Biochemist: The target is an RNA polymerase sigma-70 factor of the ECF subfamily, from a Clostridiales bacterium.

Target sequence: MEIMRSGRCNVRETELRNENTLSAWYDSYGTDILRYCFMMLGNRTDAEDATQETFLKVWRNIGRFEAKNGCSPKSWIIRIAGNTCRDYLRRGWHKYENRLITPEDLKKLGNAPDESREMIMDVMNLPEKYREVVLLVFLQGMTLREAADCMQTSASTISRRLEKAKRMIA

Starting binder: MTRADIEAIERRLREHADDPEGMREVVREAAREHSGDLGRALRLFAFFLSNNLDTLSGEEIIRRFRQYAEFFADVRR

In silico complex, binder last:
Amino acid sequence: MEIMRSGRCNVRETELRNENTLSAWYDSYGTDILRYCFMMLGNRTDAEDATQETFLKVWRNIGRFEAKNGCSPKSWIIRIAGNTCRDYLRRGWHKYENRLITPEDLKKLGNAPDESREMIMDVMNLPEKYREVVLLVFLQGMTLREAADCMQTSASTISRRLEKAKRMIA
Amino acid sequence: MTRADIEAIERRLREHADDPEGMREVVREAAREHSGDLGRALRLFAFFLSNNLDTLSGEEIIRRFRQYAEFFADVRR
Repeated sequence: MEIMRSGRCNVRETELRNENTLSAWYDSYGTDILRYCFMMLGNRTDAEDATQETFLKVWRNIGRFEAKNGCSPKSWIIRIAGNTCRDYLRRGWHKYENRLITPEDLKKLGNAPDESREMIMDVMNLPEKYREVVLLVFLQGMTLREAADCMQTSASTISRRLEKAKRMIA
Repeated sequence: MTRADIEAIERRLREHADDPEGMREVVREAAREHSGDLGRALRLFAFFLSNNLDTLSGEEIIRRFRQYAEFFADVRR
């Protein structure tokens, strides 16, 4: 019953466990995170950089992740990716302002059904606030409350932004 | 766009609940057959399926279709 509490072994075991968890999450979610970042930023290179930055932030905070309250690893990683993409858009606003997504840009997304292409381009060309709510709720499958938590706003604001996004892509 | 169209599509999806490729084909066919709000919902849903087909149960896929259709078609009961 005693002796199982050596603190020295716990540090190394925790670090190895966290490394294995990060690797598994990257393998499971990396492609989806890249796709999300691409749809937010519209640039493949920036999306790759934002994805890498996202997983570095995941690594720094992985020991604090708790699955309580129904938060999945994917939802938590998407929250970090959303923050990262918003930082890119804010810091590089000249680069992203007035940029329109073209069919050539969309080819870099991959795996987009032919029948969906125009709709995907319409979503990608929404202003940031409206683009993000569509991506979180419809493409990542979040509830209004989960999206609100991700964007640090209210569920009523998410609902209102979704309605406006619908009208803008009509 | 009517509730009948949404219900018909949902019924076709349920016929394929254990057949992910069949569910994908139902959505693709419906996206080509419909215009307007339901057509837009179906085209966005087809893209959702391209990302999530292997990771969600058929029941969750059907639930998500209803969410899309009700939001875009503004149909509630």

Structural biologist: Every structure and binding outcome here is predicted by computation, not measured.

Biochemist: The first round makes L44E+F47Y in the binder. What happens?

Structural biologist: The pair is computed to be highly unfavorable, leaving no reliable binding mode. Both positions lie in the binder's helix 3. In the starting design, L44 rests against the target's M119, F138 and L139, and F47 against M39, L109, A112, I120 and L139. A carboxylate and a hydroxyl are probably costly to bury in such greasy surroundings, though their effects can't be separated.

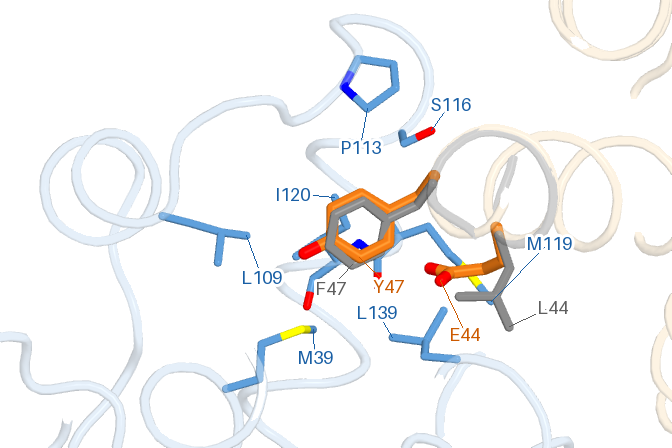
L44E+F47Y laid onto the starting pose near the target's M39, M119, I120 and L139, with old side chains gray, new ones orange and target residues blue. In every panel, a dashed line is a polar contact in that particular model; the text counts only contacts that most of the models share.

Biochemist: What about N51K, further along that helix?

Structural biologist: It is predicted to be neutral, so the starting design remains the current lead. N51 hydrogen-bonds to the target's R35. Lysine puts a positive charge beside that arginine, but bonds to the backbone of the target's N111, which the binder's S50 releases. The binder's R32 also gains a salt bridge to the target's E115. Gains and losses seem to cancel.

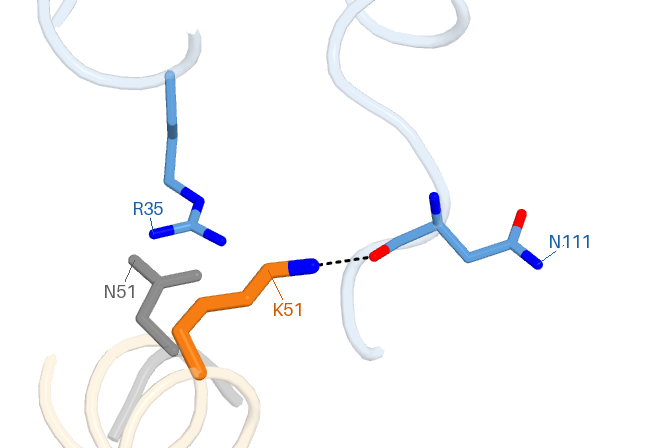
N51K with the target's R35 and N111.

Biochemist: And Y68W, in helix 4?

Structural biologist: That is predicted to destabilize the complex severely, and no dependable pose emerges. Y68 lies against the target's F138 and hydrogen-bonds to its backbone. Tryptophan is bulkier and lacks the hydroxyl, so it probably can't reproduce that fit.

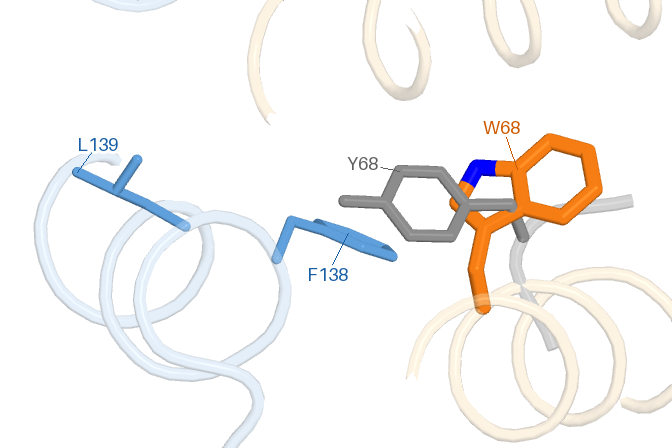
Y68W with the target's F138 and L139.

Biochemist: How does A31V+A46R fare?

Structural biologist: It is a much poorer predicted binder. Both alanines, in helices 2 and 3, only graze the target around E115. V31 now leans on E115, while R46 forms a salt bridge with it and touches the target's P113. The binder's D74 also pairs with the target's K166. However, the binder's R28 loses its salt bridge to E115, and S50 its bond to the target's N111. The larger side chains may displace existing partners, but neither can be blamed alone.

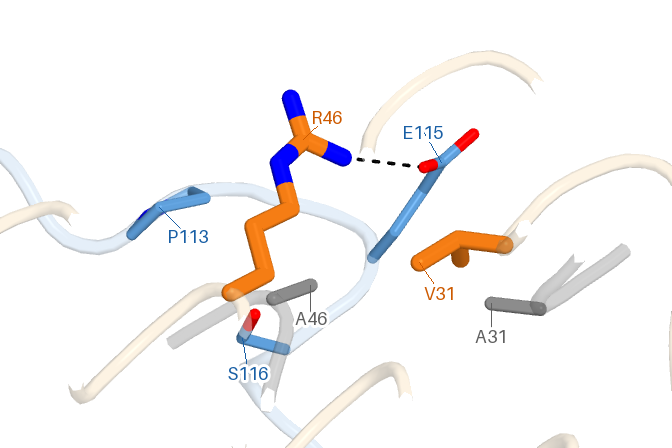
A31V+A46R with the target's P113, E115 and S116.

Biochemist: What does F47S do?

Structural biologist: It is predicted to be strongly deleterious, with no credible docking arrangement. Serine is too small and polar to cover the target's M39, L109, A112, I120 and L139. Since this edit comes alone, it suggests that the phenylalanine is an anchor.

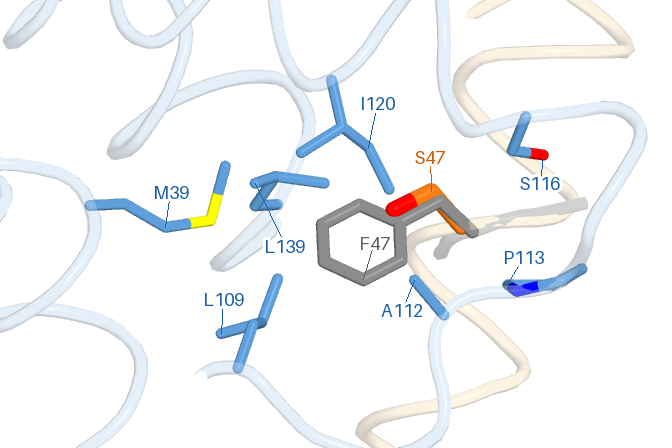
F47S with the target's M39, L109, A112, I120 and L139.

Biochemist: And F47L+N51D?

Structural biologist: That combination is computed to be unfavorable. L47 still reaches the target's M39, I120 and L139, but not L109 or A112. D51 replaces the hydrogen bond to the target's R35 with a salt bridge, yet sits near the target's like-charged D32. The binder's A31 and A46 also settle against the target's E115. Reduced hydrophobic coverage, charge repulsion or both could be responsible.

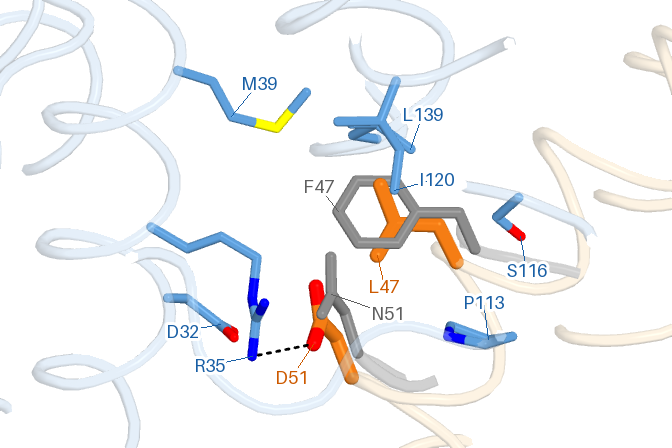
F47L+N51D with the target's D32, R35, M39, I120 and L139.

Biochemist: How about R43K, in helix 3?

Structural biologist: R43K is predicted to stabilize the complex, and it becomes the current lead. Like arginine, lysine lies against the target's E115 and makes a backbone hydrogen bond with S116, but it also meets M119. Elsewhere, the binder's R32 gains a salt bridge to E115, and F47 reaches the target's P113. The slimmer side chain may let the surfaces nestle together while keeping a positive charge near the glutamate.

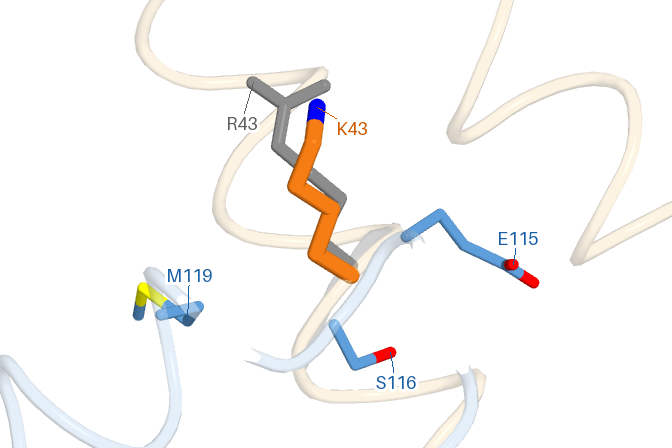
R43K with the target's E115, S116 and M119.

Biochemist: With K43 carried forward, what does F45H give?

Structural biologist: A far poorer predicted binder, whose placement on the target is uncertain. F45 is in helix 3 but has no persistent contact with the target, so the interface doesn't explain this. It may support the binder's own fold, which a more polar histidine could unsettle.

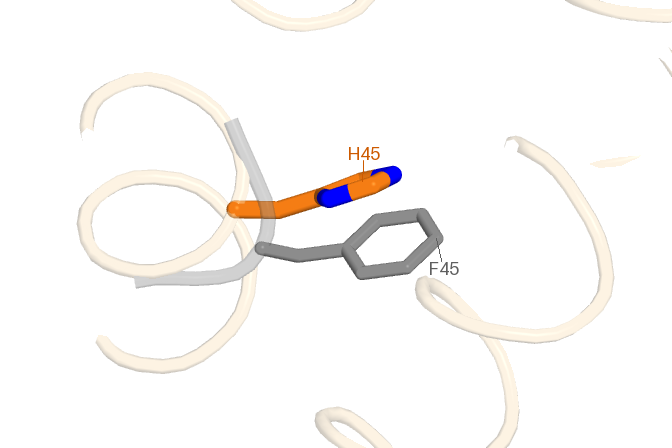
F45H, with no target residue close enough to be drawn.

Biochemist: What comes of K43I+S50Q?

Structural biologist: Together they are predicted to be very deleterious, and the complex has no trustworthy pose. Isoleucine removes the charge and flexible reach of K43 along the target's E115, S116 and M119. Glutamine needs more room where little S50 meets the target's P113. Either could spoil the fit.

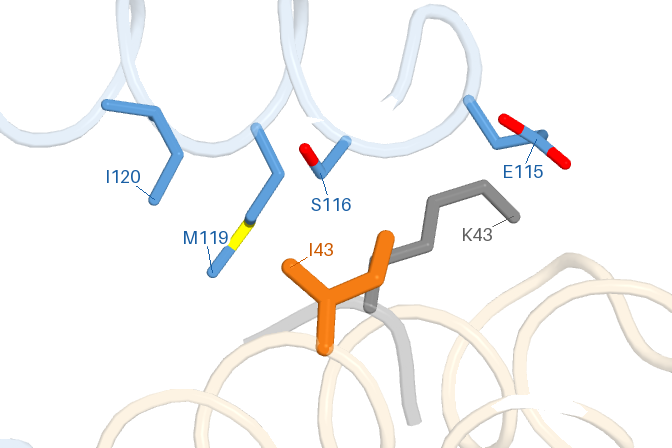
K43I, from K43I+S50Q, with the target's E115, S116, M119 and I120.

Biochemist: And D74W, in the loop after helix 4?

Structural biologist: It is computed to be strongly unfavorable, with no convincing bound arrangement. D74 only brushes the target's K166, which hardly accounts for so large an effect. Perhaps an acid suits the nearby positive charge, or the bulky ring has no good place to sit.

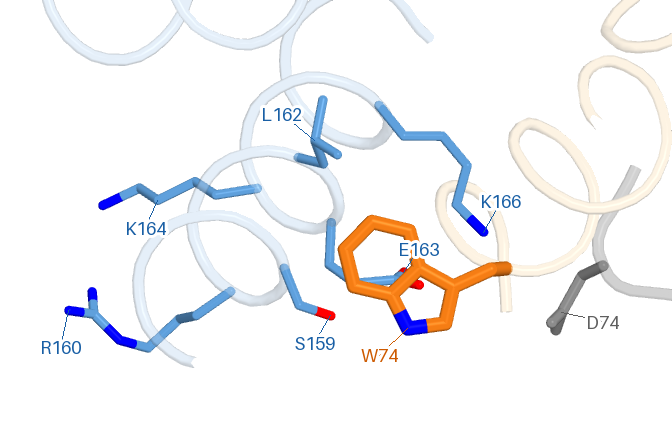
D74W laid onto the current lead's pose near the target's L162, E163 and K166.

Biochemist: How does Y68M compare with the current lead?

Structural biologist: It is a poorer predicted binder. Methionine keeps the contact with the target's F138 but loses the hydrogen bond to its backbone. The binder's N52 and R64 gain bonds to the backbones of the target's L139 and G141, respectively, while its R32 lets go of E115 and its F47 of P113. Taken with Y68W, this suggests that tyrosine's shape and hydroxyl suit the spot.

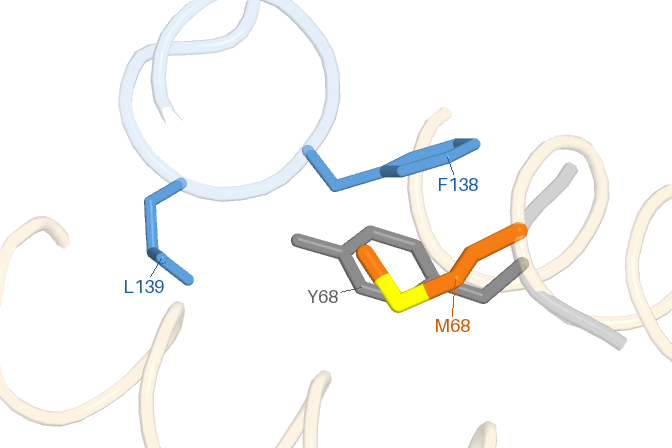
Y68M with the target's F138 and L139.

Biochemist: What is the outcome for L44V?

Structural biologist: It is predicted to destabilize the complex greatly. In the current lead, L44 touches the target's M119 and L139. Valine keeps M119 but trades L139 for F138. The binder's K43 also loses M119, and its F47 loses contact with the target's R35. Being hydrophobic is apparently not enough: valine is shorter and branches near the backbone, which may shift the helix.

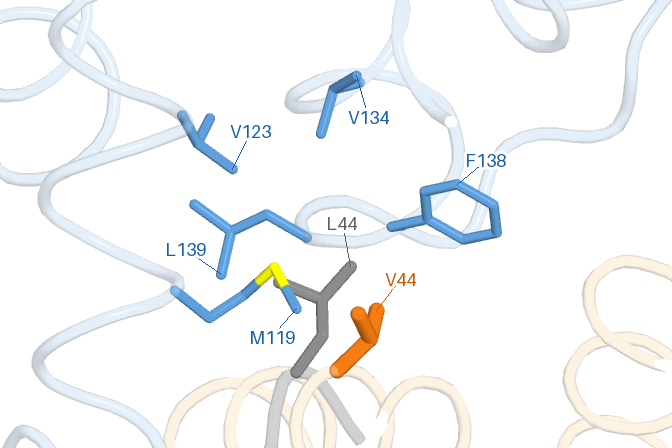
L44V with the target's M119, F138 and L139.

Biochemist: And F48Y, one turn along helix 3?

Structural biologist: This edit is predicted to be beneficial and joins K43 in the current lead. Both rings rest against the target's L139, and no new hydrogen bond to the target appears, so the contacts don't explain the gain.

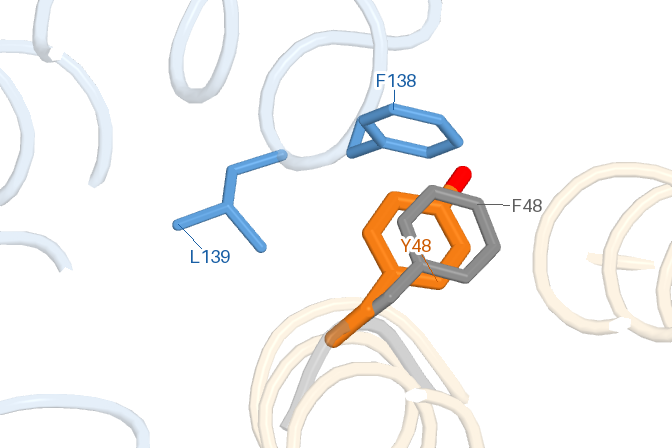
F48Y with the target's F138 and L139.

Biochemist: On that background, what about F47Q+F72L?

Structural biologist: The result is a much poorer predicted binder that can't be placed with any assurance. Glutamine puts a polar amide where F47 covers the target's M39, L109, I120 and L139. In helix 4, leucine offers less surface than F72 does to the target's M119, F138 and K166. F47S makes position 47 a plausible culprit, but F72L is never tried alone.

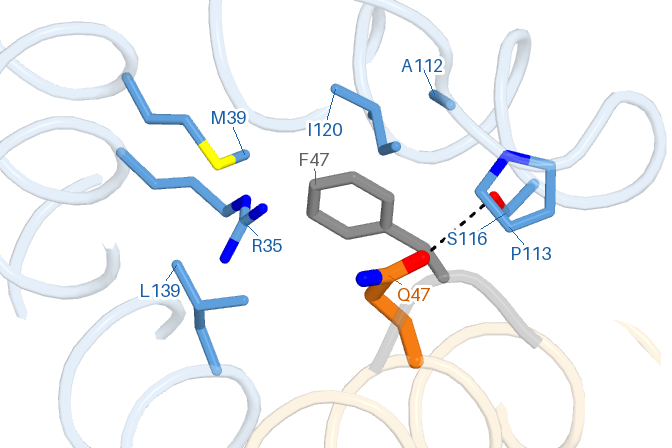
F47Q, from F47Q+F72L, with the target's M39, A112, I120 and L139.

Biochemist: What does R24Y+F72W do?

Structural biologist: The pair is computed to be favorable, and it becomes the current lead. In helix 2, R24 has no lasting target contact, and Y24 just skims the target's P113. W72 keeps the target's M119, F138 and K166 and extends to V134 and I169. The larger ring plausibly fills that hydrophobic patch more fully, though the credit can't be assigned to either edit alone.

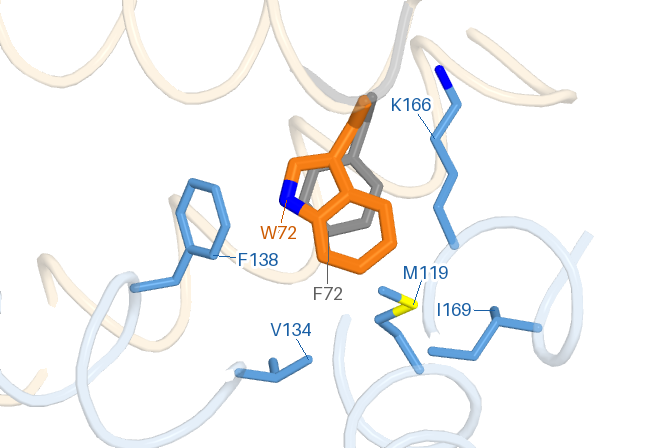
F72W, from R24Y+F72W, with the target's M119, V134, F138, K166 and I169.

Biochemist: Which design is best overall?

Structural biologist: That one, carrying R24Y+R43K+F48Y+F72W. It is a far better predicted binder than the starting design, with a confidently modelled interface.

Its sequence: MTRADIEAIERRLREHADDPEGMYEVVREAAREHSGDLGRALKLFAFYLSNNLDTLSGEEIIRRFRQYAEFWADVRR

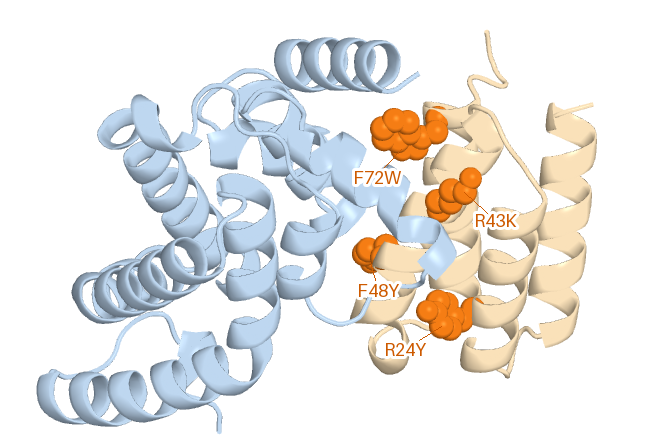
The whole final complex, with the target pale blue, the binder pale orange and the side chains that differ from the start as orange spheres.

Biochemist: So what does this target want from a binder?

Structural biologist: The predictions favor a closely fitted hydrophobic center on helices 3 and 4. That means phenylalanine at binder position 47 for the target's M39, L109, I120 and L139, leucine at 44 for M119 and L139, and tyrosine at 48 beside L139. Tyrosine at 68 both touches the target's F138 and bonds to its backbone. The binder's F71 covers F138 and L162, and tryptophan at 72, favored together with Y24, reaches V134 and I169.

Around that center, they favor complementary polar groups: the binder's R28, R32 and K43 near the target's E115, N51 at the target's R35, and D74 by the target's K166. They disfavor smaller or polar residues at 44 and 47, tryptophan or methionine at 68, tryptophan at 74, and enlarging 31 and 46 together. They also favor keeping F45, even though it makes no steady contact with the target.